Interviewer: The target is a polymerase nucleotidyl transferase domain-containing protein from Arsenicibacter rosenii, possibly a single domain of it.

Target sequence: MPYGAVVLPPETVSEVFVWNEQRQRLWDSYLCFKRKLRDLLLVDCRYWIDGSFSTKKDNPGDIDIVVLIPYEEFTKNIDQLKLLRRSVADVDCYFVETFPPEHPRYNIAKADELTWYYFFRTDRRKRLKGFIEINW

Starting minibinder, 93 residues: QDEFDWDDLDNDESIIRFIKKVFRKYKDFFFDQYGIDVDDENIVRMYAEAFKEVVKLYKEEGVDLKGVNPKELFIKFMKSVKRKDERREEENQ

Co-folded model of the target and the binder:
């Protein structure tokens, strides 16, 4: 897989990364999570998939995602988002807040987003790797 | 007042001194939350290298660091590192 973010449509993610029953369970759990989140927020978010699901490991234990969420939606829904994170087995989710460029918090929040990008483009040994951004 | 200048990012002595100051100022926090021995030179160097790499990325991607407090940014970076390490430990199980 190329280094950095690889933007893929969901059908391609399924074709490339779902080659056995365990991976199908994780993908189904992610789709369940995505549907619940879409229903809650009424807007689409950007999703990054990392961890062993995005590697050649046959049996990952979970699917590791970051959701880039507008700060207004995060603030409005914080209690429900906490419940959602616990409601889907095998989905490990972290929310990164985004701000518009004119907001006073834009630069520090953008830095945090890039920190997570850096985390996902490197492995535990600091080697460059790819991760998936899903283009819904 | 903040003693670290973003233009000194490639000066290893400057960034290590800055990080030691932050770790020392918040010693109980970094020990309690991260288990960090703030006097361990290898730990300080490890976080200095990681922070240098992400700040270079911030600059490459056009983040305006002029108005950003370096201490606040480093602390936010360390919080994100903790969150990522918690996830990686779960994956190793």
């Amino acid at each position: 897989m190329p280094y950095g973010a690889v933007v893929l449509p969901p059908e391609t993610v399924s074709e490339v990364f779902v080659w056995n029953e365990q991976r199908q369970r994780l993908w189904d759990s992610y789709l369940c999570f995505k549907r619940k989140l879409r229903d809650l927020l009424l807007v689409d978010c950007r999703y990054w998939i990392d961890g062993s699901f995005s590697t050649k490991k046959d049996n990952p234990g979970d699917i590791d995602i970051v959701v880039l969420i507008p700060y207004e939606e995060f603030t409005k829904n914080i209690d429900q988002l906490k419940l959602l994170r616990r409601s889907v087995a095998d989905v490990d989710c972290y929310f990164v807040e985004t701000f518009p460029p004119e907001h006073p918090r834009y630069n520090i929040a953008k830095a945090d987003e890039l920190t997570w990008y850096y985390f996902f483009r490197t492995d535990r040994r600091k080697r460059l790797k790819g991760f998936i951004e899903i283009n819904w | 007042q903040d003693e670290f200048d973003w233009d000194d990012l490639d000066n290893d002595e400057s960034i290590i001194r800055f990080i030691k100051k932050v770790f020392r100022k918040y010693k109980d926090f970094f020990f309690d939350q991260y288990g960090i021995d703030v006097d361990d030179e290898n730990i300080v160097r490890m976080y200095a290298e990681a922070f240098k790499e992400v700040v270079k990325l911030y600059k490459e991607e056009g983040v305006d660091l002029k108005g950003v407090n370096p201490k606040e940014l480093f602390i936010k970076f360390m919080k994100s590192v903790k969150r990522k390490d918690e996830r990686r430990e779960e994956e190793n199980q």

How does this design sit?

Designer: All structures and binding effects here are computed predictions, not measurements. Binder helices 3 and 4 lie against a helical stretch of the target. From helix 3, V54 and L57 cover target Y118, while Y58 hydrogen-bonds to target T115. From helix 4, F77 meets target T115, and S80, V81 and K84 gather around target F119. The binder's tail reaches an acidic patch of target D62, D64 and D92.

Interviewer: With that as the reference, what does R87S do in the tail?

Designer: Predicted binding is about the same. The arginine's salt bridges to target D64 and D92 give way to a serine hydrogen bond with target D64, suggesting those bridges are dispensable. The change isn't kept.

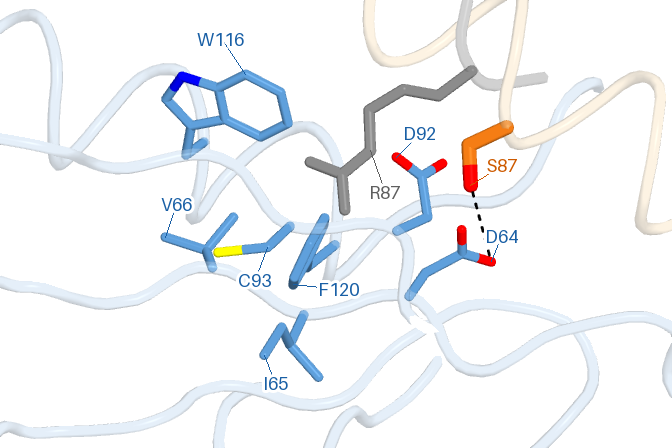
R87S near target D64 and D92, with the old side chain gray, the new one orange and target residues blue. In every panel, a dashed line is a polar contact in that particular model; only those that persist from model to model count as bonds in the text.

Interviewer: What about A50D, F77H and R87N together?

Designer: That mutant is inferior by the score and is dropped. Binder D50, in helix 3, gains contacts with target Y118 and K126. However, H77 only grazes target T115, where phenylalanine packed, and N87 trades the salt bridges for a hydrogen bond to target Y94. This mutant alone can't assign the blame.

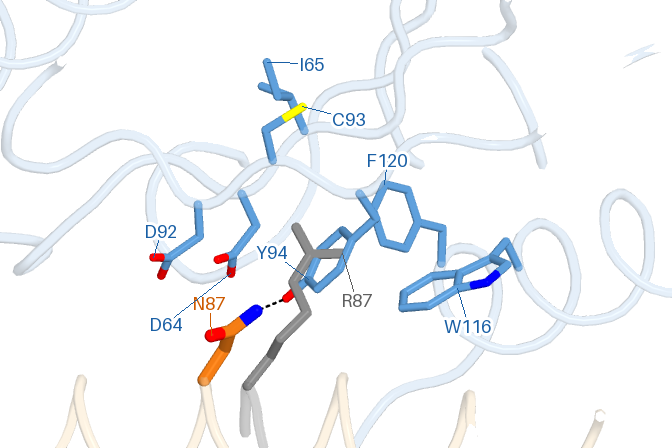
R87N with target D64, D92 and Y94.

Interviewer: And A50D by itself?

Designer: It is a predicted gain and becomes the reference. Alanine had no lasting contact. Aspartate forms a salt bridge with target K126 and takes over from binder E53 in hydrogen-bonding to target Y118. A carboxylate plausibly suits this pairing of a positive charge and a hydroxyl. The previous loss therefore seems to come from F77H, R87N or both.

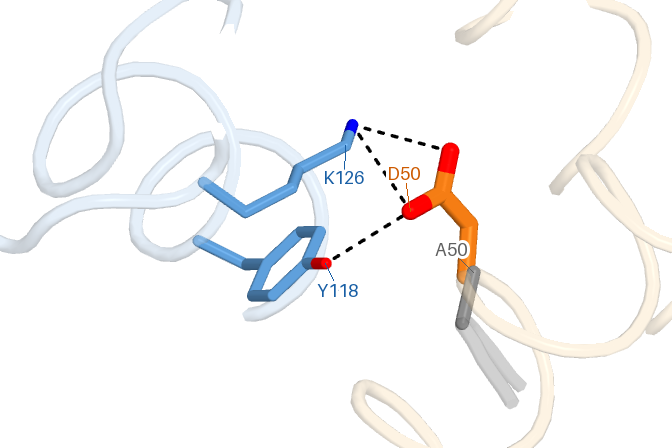
A50D with target Y118 and K126.

Interviewer: How does L57M fare, further along helix 3?

Designer: It is level by the score, so leucine stays. Leucine rests against target L114, and methionine also reaches target Y117 and Y118. Its greater flexibility may offset the extra contact.

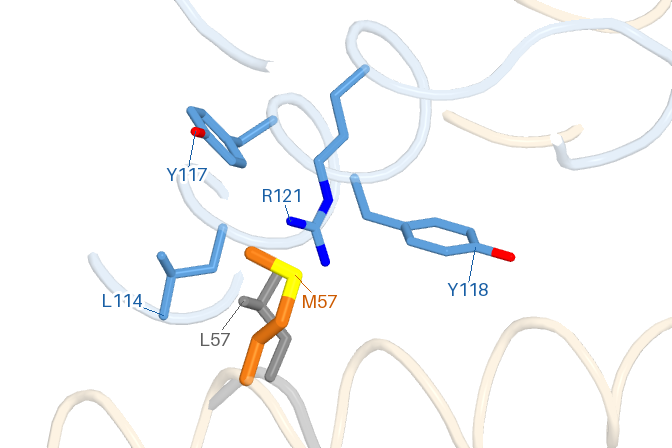
L57M with target L114, Y117 and Y118.

Interviewer: What happens with S80P and R83H in helix 4, plus R88E in the tail?

Designer: Expected binding hardly moves, and none is kept. Proline gives up serine's hydrogen bonds to target D112 and W116 but lies against target T115, W116 and F119. H83 exchanges a salt bridge with target D92 for a hydrogen bond to target Y94. E88 still touches target R124 and removes a positive charge near target K126. These effects may cancel.

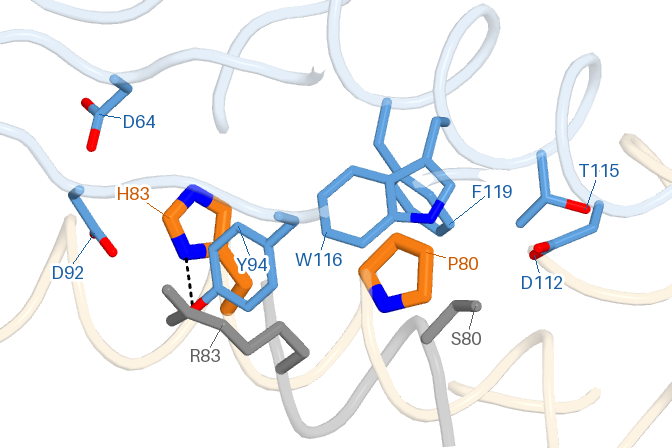
S80P and R83H with target D92, Y94, D112, W116 and F119.

Interviewer: And N92G, near the binder's end?

Designer: There is no appreciable predicted difference, so the reference stands. Glycine loses the hydrogen bond to target R124, which apparently contributes little.

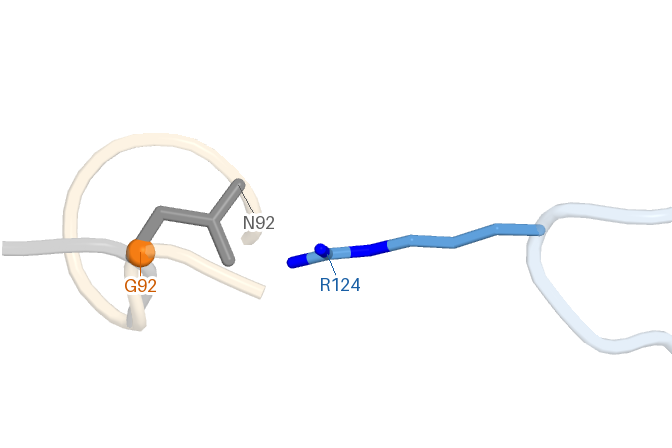
N92G with target R124.

Interviewer: What of E72D, F77L and R88T?

Designer: They are predicted to diminish binding and are set aside. In helix 4, the shorter D72 no longer reaches target I108, while L77 keeps target T115 and adds F119. In the tail, T88 stays against target R124. Binder K84 also loses its salt bridge to target D50. No single change can be held responsible.

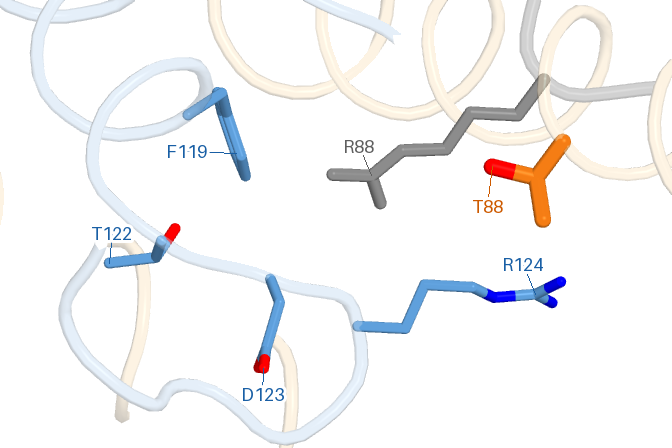
R88T with target T122, D123 and R124.

Interviewer: What does K84R do in helix 4?

Designer: It is superior by the score and becomes the reference. Arginine keeps contact with target F119, but loses lysine's packing against target W116 and salt bridge to target D50, and sits near the target's positive K126. Elsewhere, binder D50 settles against target Y118, and binder R88 gains a backbone hydrogen bond to target R124. These mixed shifts don't clearly explain the gain.

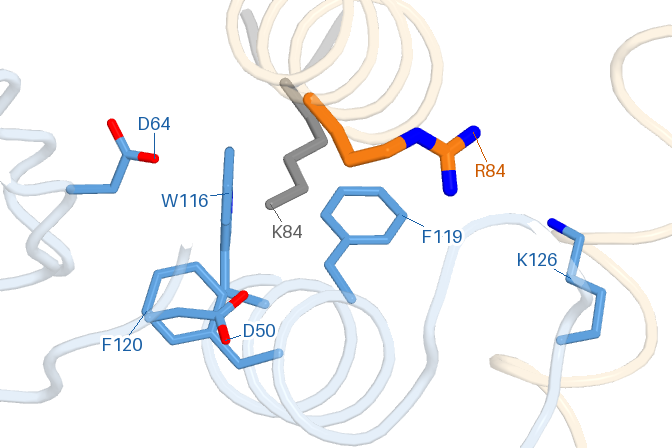
K84R with target D50, W116, F119 and K126.

Interviewer: And V81A, a turn earlier?

Designer: It is predicted to be neutral, and valine stays. Alanine still touches target F119, so valine's extra bulk seems unnecessary.

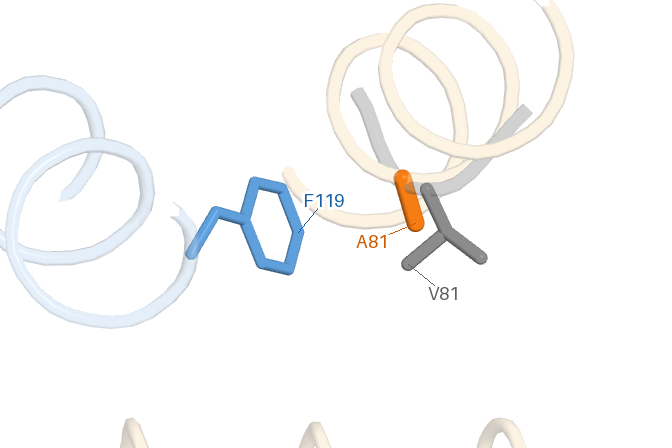
V81A with target F119.

Interviewer: What about V81E?

Designer: This mutant is expected to be a weaker binder and is discarded. Glutamate also touches target F119, but binder R88 loses its backbone hydrogen bond to target R124. Since valine and alanine both serve, the likely cost is placing a charge against a nonpolar ring.

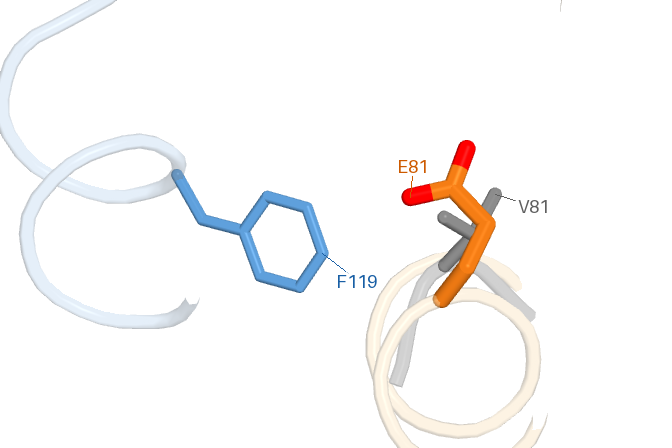
V81E with target F119.

Interviewer: How about V63L, in the loop between helices 3 and 4?

Designer: It is a predicted loss, so valine remains. Leucine retains target N107 and K110 and adds A111, while binder R87 stops packing against target D64. The larger side chain may fit awkwardly, but the contacts give no clear cause.

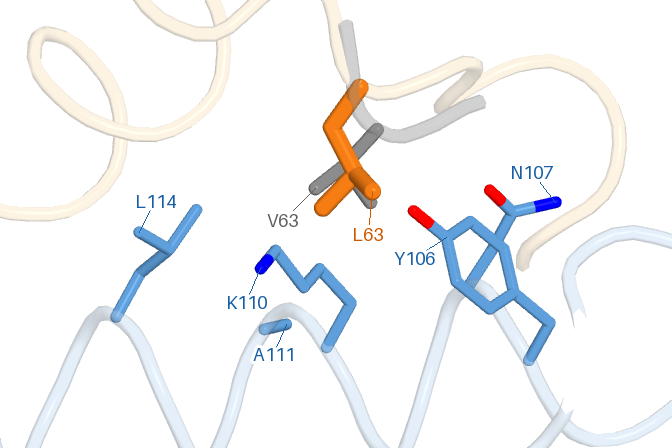
V63L with target N107, K110 and A111.

Interviewer: What comes of combining M46S, S80P and V81A?

Designer: Together they are predicted to boost binding, and all three enter the reference. In helix 3, M46 had no stable contact, whereas serine hydrogen-bonds to target K126 through both backbone and side chain. Binder E49 gains a salt bridge to that lysine too. P80 loses serine's hydrogen bonds but stays against target W116 and F119, and A81 keeps target F119. V81A was neutral alone and S80P was part of a neutral mutant, which points toward M46S, though nothing isolates it.

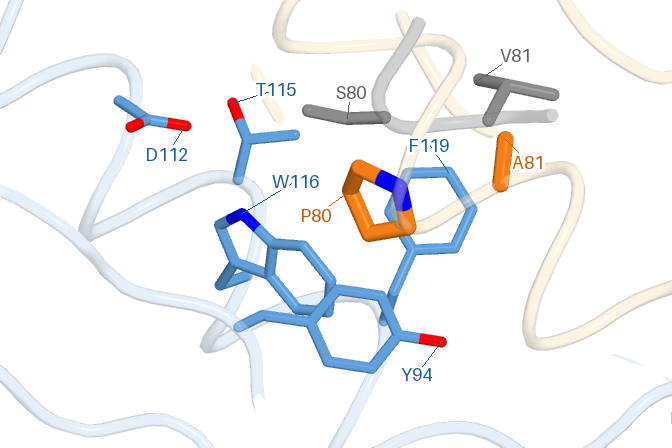
S80P and V81A with target D112, W116 and F119.

Interviewer: What does D50L do to the binder?

Designer: It is inferior by the score and isn't kept. Leucine touches target F119 but loses the hydrogen bond to target Y118 and the salt bridge to target K126. Binder S46 also lets go of that lysine, suggesting the aspartate supports a small polar network.

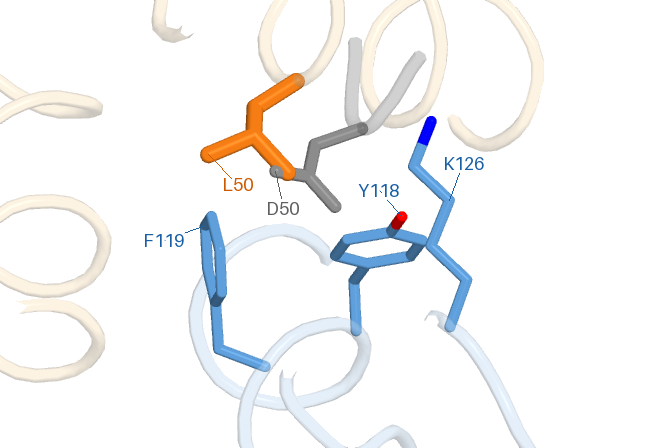
D50L with target Y118, F119 and K126.

Interviewer: And binder changes V54W, D64W and E72M together?

Designer: They bring a large predicted loss, so the reference holds. In helix 3, V54 lay against target T115 and Y118; tryptophan leaves Y118 and contacts target A111, L114 and T115. Binder Y58 loses its hydrogen bond to target T115, perhaps through crowding. In the loop, W64 keeps the backbone hydrogen bond to target N107, while M72 in helix 4 loses both target I108 and the salt bridge to target R105. Their shares of the loss can't be separated.

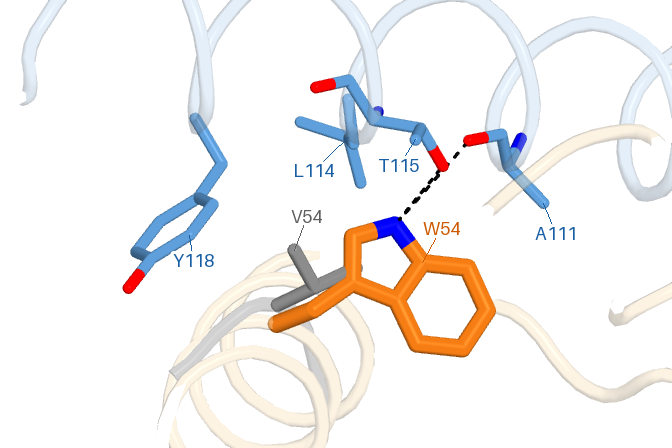
V54W with target A111, L114, T115 and Y118.

Interviewer: What about E49L in helix 3?

Designer: It roughly ties by the score, and glutamate stays. Leucine replaces the salt bridge to target K126 with packing against it, so this charge appears optional.

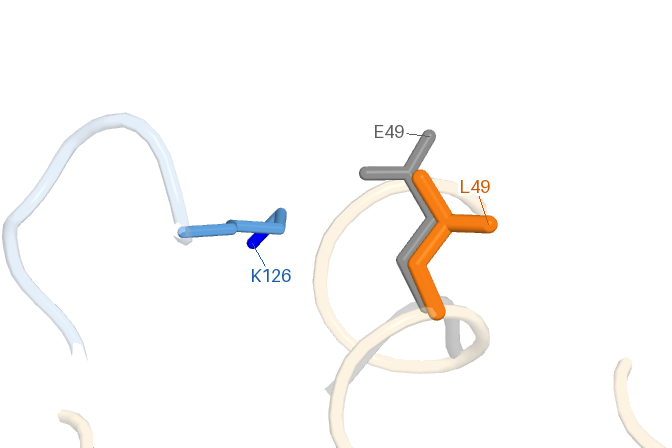
E49L with target K126.

Interviewer: And D50Q in the binder?

Designer: It is expected to be a weaker binder, so aspartate stays. Like leucine, glutamine keeps only target F119, and the bonds from binder S46 to target K126 disappear. Polarity alone seems insufficient; aspartate's charge, its short length or both probably matter.

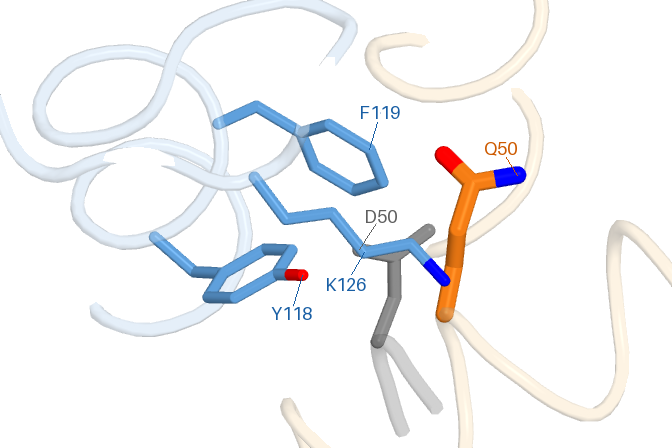
D50Q with target Y118, F119 and K126.

Interviewer: Which design is best overall?

Designer: The one carrying M46S, A50D, S80P, V81A and K84R. It is far superior to the start by the score, and its interface is modelled with confidence.

Final sequence: QDEFDWDDLDNDESIIRFIKKVFRKYKDFFFDQYGIDVDDENIVRSYAEDFKEVVKLYKEEGVDLKGVNPKELFIKFMKPAKRRDERREEENQ

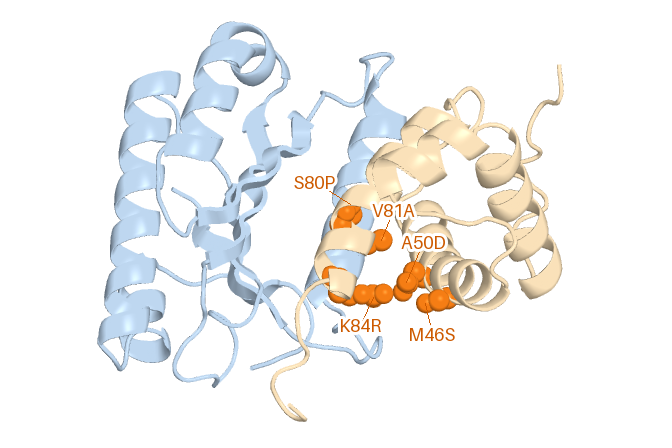
The whole final complex, with the target pale blue, the binder pale orange and side chains that differ from the start as orange spheres.

Interviewer: What does this target want from a binder?

Designer: The predictions most clearly favor aspartate at binder position 50, linking target Y118 and K126, probably helped by serine at 46. They prefer arginine to lysine at 84, valine to leucine at 63, and a small nonpolar residue at 81 against target F119. Binder V54, L57, Y58, F77 and P80 cover the target helix from A111 to F119, while binder E72 pairs with target R105. The tail's side chains at 87 and 92, and the charge at 49, seem to matter less.

They disfavor leucine or glutamine at binder position 50 and glutamate at 81. Bulk at 54 and replacements of E72 or F77 also look risky, though that evidence comes only from combined changes.